Engineer: How does a nanobody grip a site made largely of small or nonpolar side chains and exposed backbone? The target is a DUF3168 domain-containing protein from Hyphomicrobiales.

Target: MSAPSHELVGLATARLRTYAPLTALIGANRVFLRVPDEERPPYVAMGEAVTRRSDVTCRRSTTVDLTVHAYSISSNSLQDVRAIADAVATALHDYPLALPTKRLVTLEHHGERVFYDVDGITGHAVVDFAAIIETP

Starting nanobody: QVQLQESGGGLVQPGGSLRLSCAASGFIDSILAMRWYRQAPGEEREFVAFIDASSNYTNYADSVKGRFTISRDNGKNTLYLQMNSLKPEDTAVYFCVATFDRSNTSWGQGTQVTVSS

Modelled complex:
């Protein structure tokens, strides 16, 4: 992971862990960088952070595509996992994260996919974000 | 505006410890994050440590990880840097820095740390 994506993932994780509407849905300490073995939903897992060169003007900016995964067991509907995904989106969209050595220019929610996993009972949301990050 | 005042610098032997303090005053509710930077003579400023104001998430430069600890006293708006196992390479002026938005920062005047046998 490059330095911009590392800083973004760290601060985004910290934001989600302290965002009360999310922790009310999934419980305290349920946002993971690496999901523990045998962990049962509900929880949120930080997904891939993919770095792209985005600047045609060479302004030393980086685009980072970040995914965040939400999981909840619901045999009858995807409503629980949609609520978790909405809380994740609200927590991060336009949130002014201060990064350790980089500057966050934008952080935008770009959409999500919601579906059952292959086991047919675990609701899964993939929540997409795009960030523009500058090196000062 | 926010004013920052560093203290706690001095001369210490290699392997020793120091604790730097930074008192913040003014419109401190607008602070998003705080940092320590350092600058040795003839060198560029170097990031040392970071703390997020709302979550207390911390981050460190690799060169100080495991030896330095950043912390805050939220009730008194004081930033600290505990520096253990000091090396001659840590000799620098140390600056406290506060961030208010994505692009605005305030800097303290700096405090000298000298690690010398």
């Amino acid at each position: 992971m490059s330095a911009p994506s590392h800083e973004l993932v760290g601060l985004a994780t910290a934001r989600l862990r302290t965002y009360a509407p999310l922790t009310a849905l999934i419980g305290a300490n349920r946002v993971f960088l690496r999901v523990p073995d045998e962990e049962r939903p509900p929880y949120v897992a930080m997904g891939e952070a993919v770095t792209r060169r985005s600047d045609v003007t060479c302004r030393r900016s980086t685009t980072v595509d970040l995914t965040v995964h939400a999981y909840s067991i619901s045999s009858n509907s995807l409503q629980d996992v949609r609520a978790i995904a909405d809380a994740v989106a609200t927590a991060l969209h336009d949130y002014p994260l201060a990064l350790p050595t980089k500057r966050l220019v934008t952080l935008e929610h770009h959409g999500e996919r919601v579906f059952y996993d292959v086991d047919g009972i675990t609701g899964h949301a993939v929540v997409d974000f795009a960030a523009i990050i500058e090196t000062p | 505006q926010v004013q920052l005042q560093e203290s706690g610098g001095g001369l210490v032997q290699p392997g020793g410890s120091l604790r730097l303090s930074c008192a913040a005053s003014g419109f401190i509710d607008s602070i998003l994050a705080m940092r320590w930077y350092r600058q040795a003579p003839g060198e560029e400023r170097e990031f040392v440590a970071f703390i997020d104001a709302s979550s207390n998430y911390t981050n460190y430069a690799d060169s100080v990880k495991g030896r330095f600890t950043i912390s805050r006293d939220n009730g008194k708006n004081t930033l600290y840097l505990q520096m253990n196992s000091l090396k001659p390479e840590d000799t620098a002026v140390y600056f406290c820095v506060a961030t208010f938005d994505r692009s605005n920062t305030s800097w303290g005047q700096g405090t000298q740390v000298t690690v010398s046998s």

Analyst: It has to fit the nonpolar surface while satisfying the polar groups it covers. Every structure and outcome here is computed rather than measured. Numbering is sequential along each chain and follows no antibody scheme.

Initially, the binder's CDR2 lies across a target helix bearing Gly10, Leu11 and Ala14, and the neighbouring loop around Pro100. CDR1 and framework Phe47 also meet that loop, while Arg102 in CDR3 hydrogen-bonds to the backbone of target Tyr95 and Leu104.

Engineer: Judge the binder with Ile28→Thr and Ser55→Thr: does binding drop?

Analyst: No, predicted binding climbs, and this becomes the parent sequence, the base for further swaps. In CDR2, Ser55 touches target Ala14, while Thr55 also reaches Thr18, plausibly through its extra methyl group. Binder position 28 makes no lasting contact either way, and Arg102 loses its packing against target Val105. Thr55 is the likelier contributor, but the swaps aren't separated.

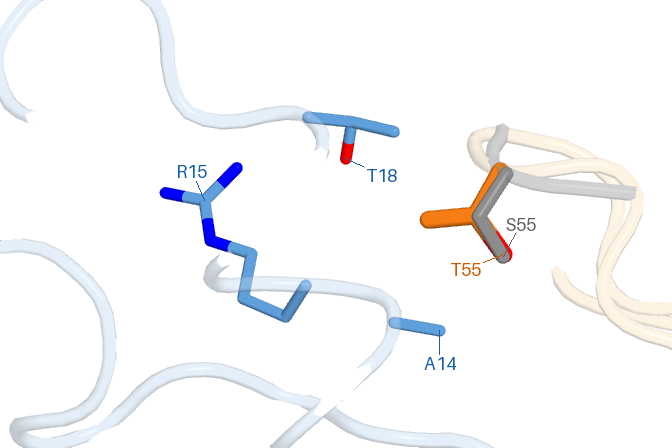
Ser55→Thr, with the old side chain gray, the new one orange, and target Ala14, Arg15 and Thr18 blue. Throughout, dashed lines are the polar contacts of just the one model drawn; the discussion ignores those that don't recur across predictions.

Engineer: Evaluate Arg35→Gln with Phe50→Ile: better binder, worse or equivalent?

Analyst: Far worse, by prediction. In the parent sequence, CDR1's Arg35 hydrogen-bonds to the backbone of target Leu99 and Pro100, and CDR2's Phe50 rests against Leu11, Ala98, Leu99 and Pro100. The variant can't be placed reliably, and either swap could be responsible.

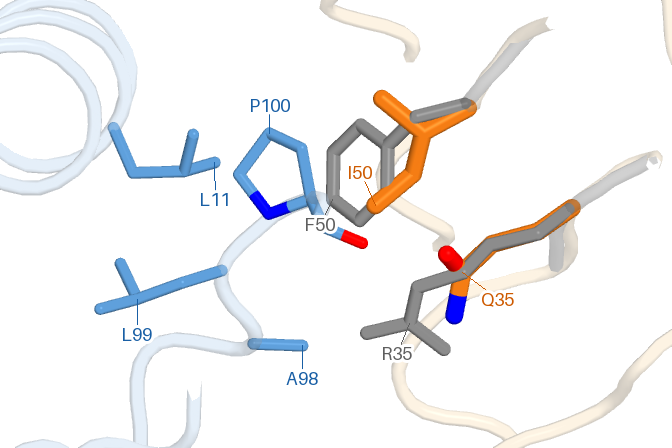
Arg35→Gln and Phe50→Ile, overlaid on the parent pose beside target Leu11, Ala98, Leu99 and Pro100.

Engineer: If Phe50→Val were made alone, would the binder lose grip?

Analyst: Yes, its predicted grip would loosen greatly, leaving no dependable pose. The phenyl ring bridges the target's helix and loop, and valine is probably too small to span that space.

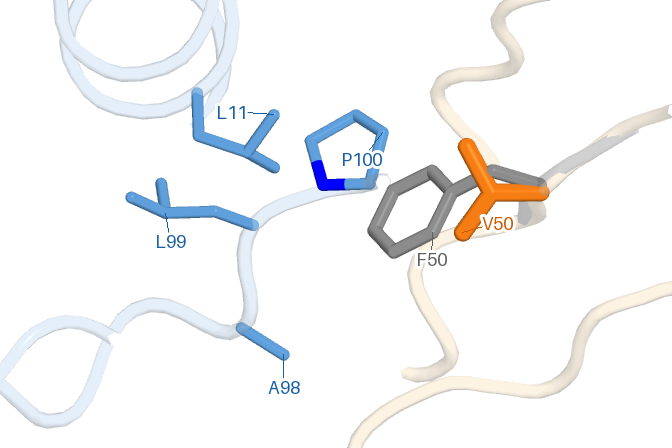
Phe50→Val, overlaid on the parent pose among target Leu11, Ala98, Leu99 and Pro100.

Engineer: If the binder carried Asp52→Arg and Ser54→Arg, would binding get stronger?

Analyst: No, it is expected to weaken sharply. In CDR2, Asp52 lies against target Leu11 and Ser54 grazes Tyr95. No convincing complex emerges with the arginines, whose added bulk and positive charge may be hard to accommodate near target Arg15.

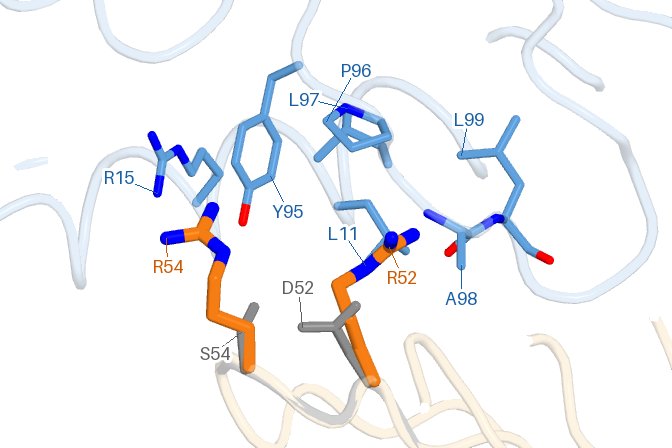
Asp52→Arg and Ser54→Arg on the parent pose, with target Leu11, Arg15 and Tyr95 through Leu99.

Engineer: Judge Tyr57→Ile with Ser103→Lys: does binding drop?

Analyst: Yes, predicted binding drops steeply, and the placement becomes uncertain. CDR2's Tyr57 covers target Gly10, Leu11 and Ala14, whereas CDR3's Ser103 only brushes target Arg103. Losing the ring seems the likelier cause, though this round can't show that.

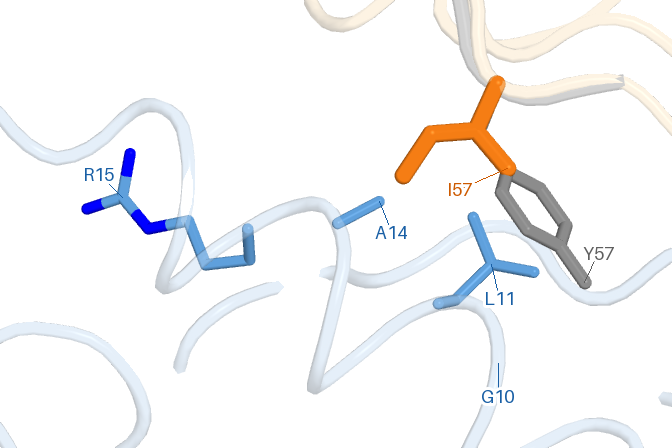
Tyr57→Ile on the parent pose, against target Gly10, Leu11, Ala14 and Arg15.

Engineer: Is Thr55→Pro with Asn59→Ile better, worse or equivalent?

Analyst: A much worse binder, as modelled, with no settled pose. Thr55 normally meets target Ala14 and Thr18, and Asn59 meets Pro100. Proline might distort CDR2, or branched isoleucine might fit poorly against the target loop.

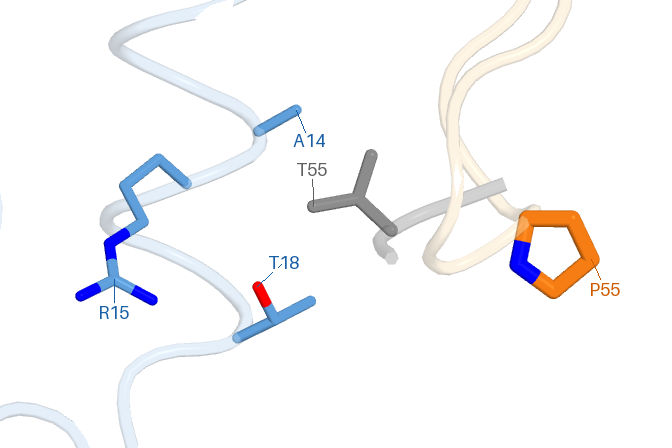
Thr55→Pro on the parent pose, near target Ala14, Arg15 and Thr18.

Engineer: Would a Leu32→Gln variant lose its grip?

Analyst: No, its predicted grip would tighten, so Gln32 joins the parent sequence. Leu32, in CDR1, only skims target Pro96 and Ala98. Glutamine hydrogen-bonds to the Pro96 backbone and settles against Ala98. The gain probably comes from its amide, which can satisfy exposed backbone as leucine's side chain cannot.

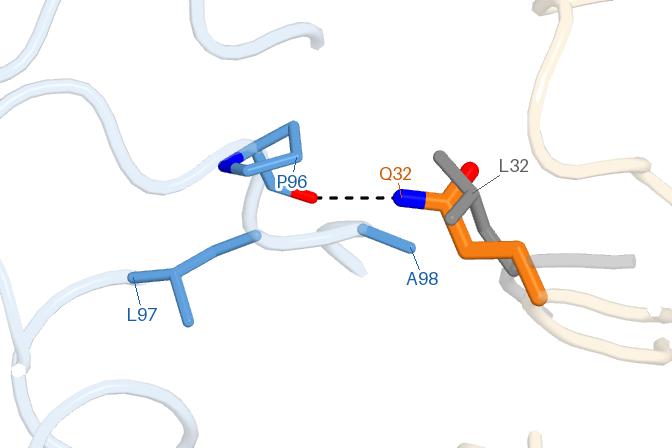
Leu32→Gln beside target Pro96, Leu97 and Ala98.

Engineer: With Arg35→Leu and Phe50→Tyr, would binding get stronger?

Analyst: No, computed binding would weaken severely, with no reliable placement. Leucine can't supply arginine's hydrogen bonds to the target backbone, and tyrosine may push a hydroxyl into the nonpolar patch around target Leu11 and Leu99. Either could explain it.

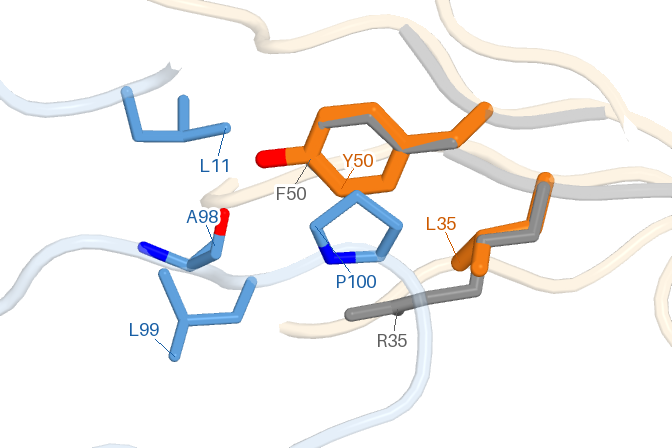
Arg35→Leu and Phe50→Tyr on the parent pose, with target Leu11, Ala98, Leu99 and Pro100.

Engineer: Judge Phe50→Leu with Thr55→Val: does binding fall?

Analyst: Yes, it falls a long way in the prediction, and the pose is unresolved. Leucine keeps position 50 nonpolar but lacks the flat ring between the target's helix and loop. Valine keeps threonine's shape but removes the hydroxyl near target Ala14 and Thr18. Hydrophobicity alone seems insufficient at one or both positions.

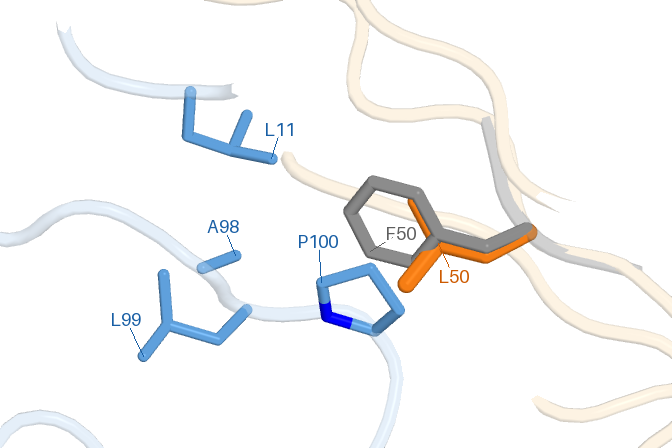
Phe50→Leu on the parent pose, among target Leu11, Ala98, Leu99 and Pro100.

Engineer: Evaluate Arg35→Ile by itself: better, worse or equivalent?

Analyst: Predicted to be far worse, with no credible complex. This round isolates position 35. Arginine's length and hydrogen-bond donors probably let it hold the backbone of target Leu99 and Pro100, and isoleucine offers neither.

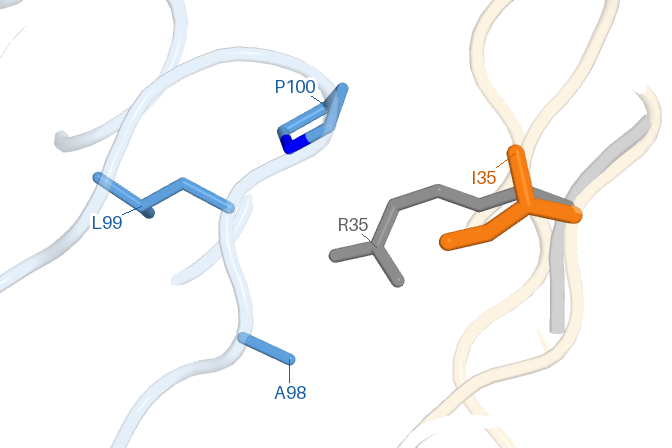
Arg35→Ile on the parent pose, facing target Ala98, Leu99 and Pro100.

Engineer: If Thr55→Ser and Asn56→Ser were made, would the binder lose grip?

Analyst: Yes, its modelled grip would loosen greatly. The pose shifts, with position 55 losing target Ala14 and Thr18, while position 56, previously without lasting contact, grazes Ala14 and Arg17.

Binder Gln32 gains packing against target Tyr95 and Leu97 and a hydrogen bond to the Ala98 backbone. However, Arg35 loses its bond to target Pro100, Phe47 comes off that proline, and Phe50 loses target Leu99. Those losses apparently outweigh the gains.

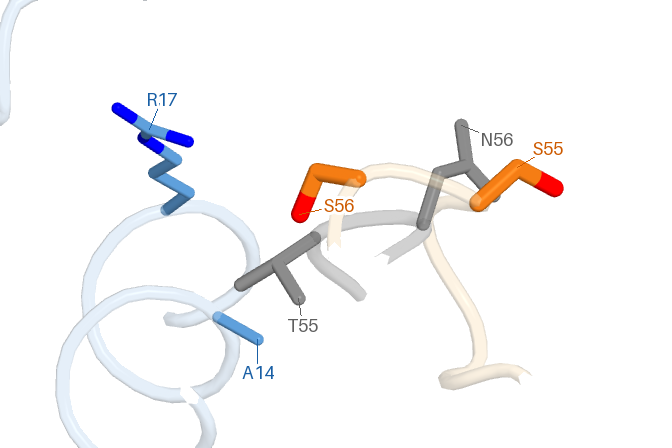
Thr55→Ser and Asn56→Ser near target Ala14 and Arg17, with the old binder overlaid on the new pose.

Engineer: If it carried Ser54→Ala and Thr99→Gln, would binding strengthen?

Analyst: Yes, it is predicted to strengthen, and both swaps enter the parent sequence. Position 54 gives up its faint touch on target Tyr95. In CDR3, Thr99 has no persistent contact, while Gln99 just reaches target Ala98. These marginal contacts don't explain the gain, and neither swap can take sole credit.

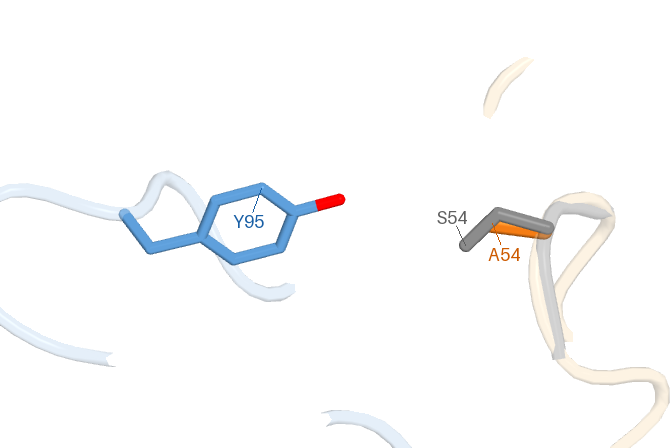
Ser54→Ala near target Tyr95.

Engineer: Judge Phe50→Tyr with Asn59→Arg: does binding drop?

Analyst: Yes, computed binding drops heavily, leaving no trustworthy pose. Both original residues lean on target Pro100, so an added hydroxyl and a long charged side chain may crowd that loop. Tyrosine again comes with a partner swap, so its own effect is unknown.

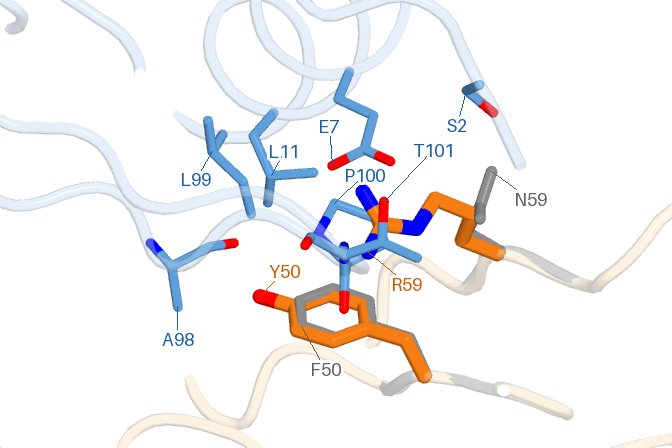
Phe50→Tyr and Asn59→Arg on the parent pose, with target Ser2, Glu7, Leu11 and Ala98 through Thr101.

Engineer: Evaluate Thr28→Ile with Thr55→Ser: better, worse or equivalent?

Analyst: A worse binder, by prediction, so both threonines stay. Ser55 keeps target Ala14 but loses Thr18, and CDR1 position 28 remains without stable contact. This reverses the first round and again suggests that reaching Thr18 helps, though the swaps are still paired.

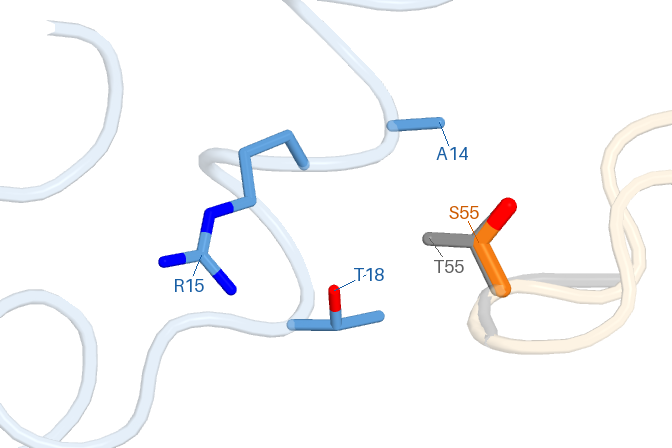
Thr55→Ser beside target Ala14, Arg15 and Thr18.

Engineer: Would Thr55→Asp with Arg102→Lys loosen the grip?

Analyst: Yes, the expected grip would loosen drastically, with no clear placement. Aspartate brings a charge to where threonine fits against target Ala14 and Thr18, which may be costly. By now, binder Arg102 only brushes target Pro96, Arg103, Leu104 and Val105, but its replacement could matter too.

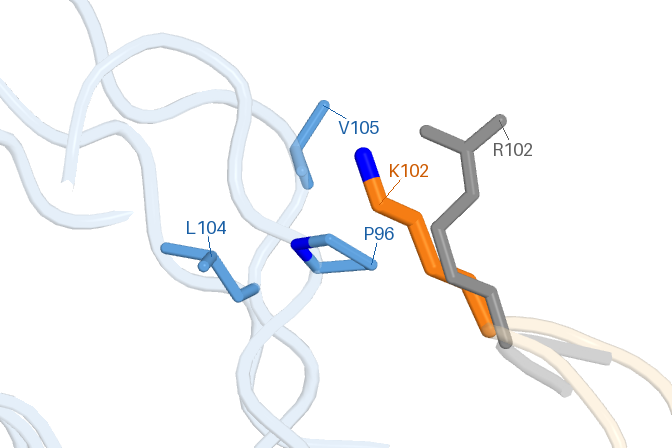
Arg102→Lys near target Pro96, Leu104 and Val105.

Engineer: If the binder carried Tyr57→Arg, would binding get stronger?

Analyst: No, predicted binding would be far weaker, and the pose becomes doubtful. Target Gly10 and Ala14 leave a shallow surface beside Leu11 that probably suits a broad ring better than a flexible, charged side chain. The earlier round with isoleucine is consistent with that.

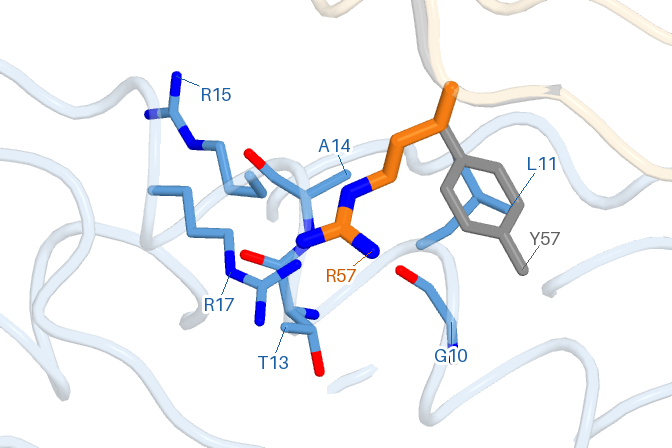
Tyr57→Arg on the parent pose, against target Gly10, Leu11, Thr13, Ala14, Arg15 and Arg17.

Engineer: Which design comes out best overall?

Analyst: The one carrying Ile28→Thr, Leu32→Gln, Ser54→Ala, Ser55→Thr and Thr99→Gln. It is predicted to bind far better than the starting nanobody, and its interface is modelled with confidence.

Its sequence: QVQLQESGGGLVQPGGSLRLSCAASGFTDSIQAMRWYRQAPGEEREFVAFIDAATNYTNYADSVKGRFTISRDNGKNTLYLQMNSLKPEDTAVYFCVAQFDRSNTSWGQGTQVTVSS

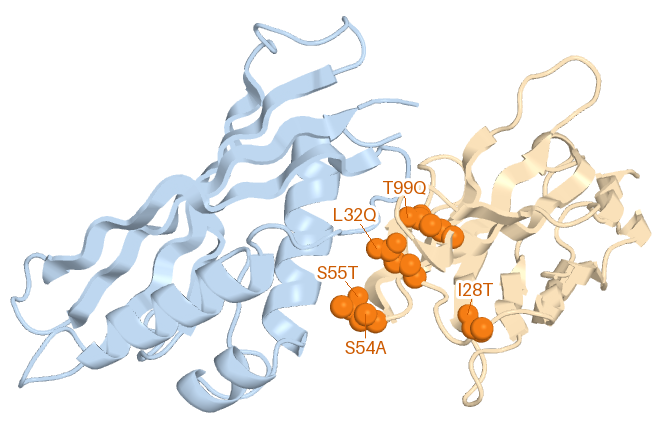
The whole final complex, with the target pale blue, the binder pale orange and side chains that differ from the start as orange spheres.

Engineer: So what does this target want from a binder?

Analyst: The predictions favor aromatic rings on its nonpolar surface and hydrogen-bond donors along its loop backbone. Binder Phe50 bridges helix and loop, Tyr57 covers the helix, and Arg35 bonds to the backbone of target Leu99 and Pro100. A lone swap at each is very costly. Gln32 adds a backbone bond at target Pro96 and is the only gain traced to a single swap.

Around that core, binder Phe47 and Asn59 rest against target Pro100, and Asp52 against Leu11. Paired swaps point to threonine at position 55, small and branched, reaching target Ala14 and Thr18.

The predictions argue against removing either ring, shortening Arg35, or gaining peripheral contacts at the core's expense. Less directly, they also discourage tyrosine at position 50 and extra arginines along CDR2.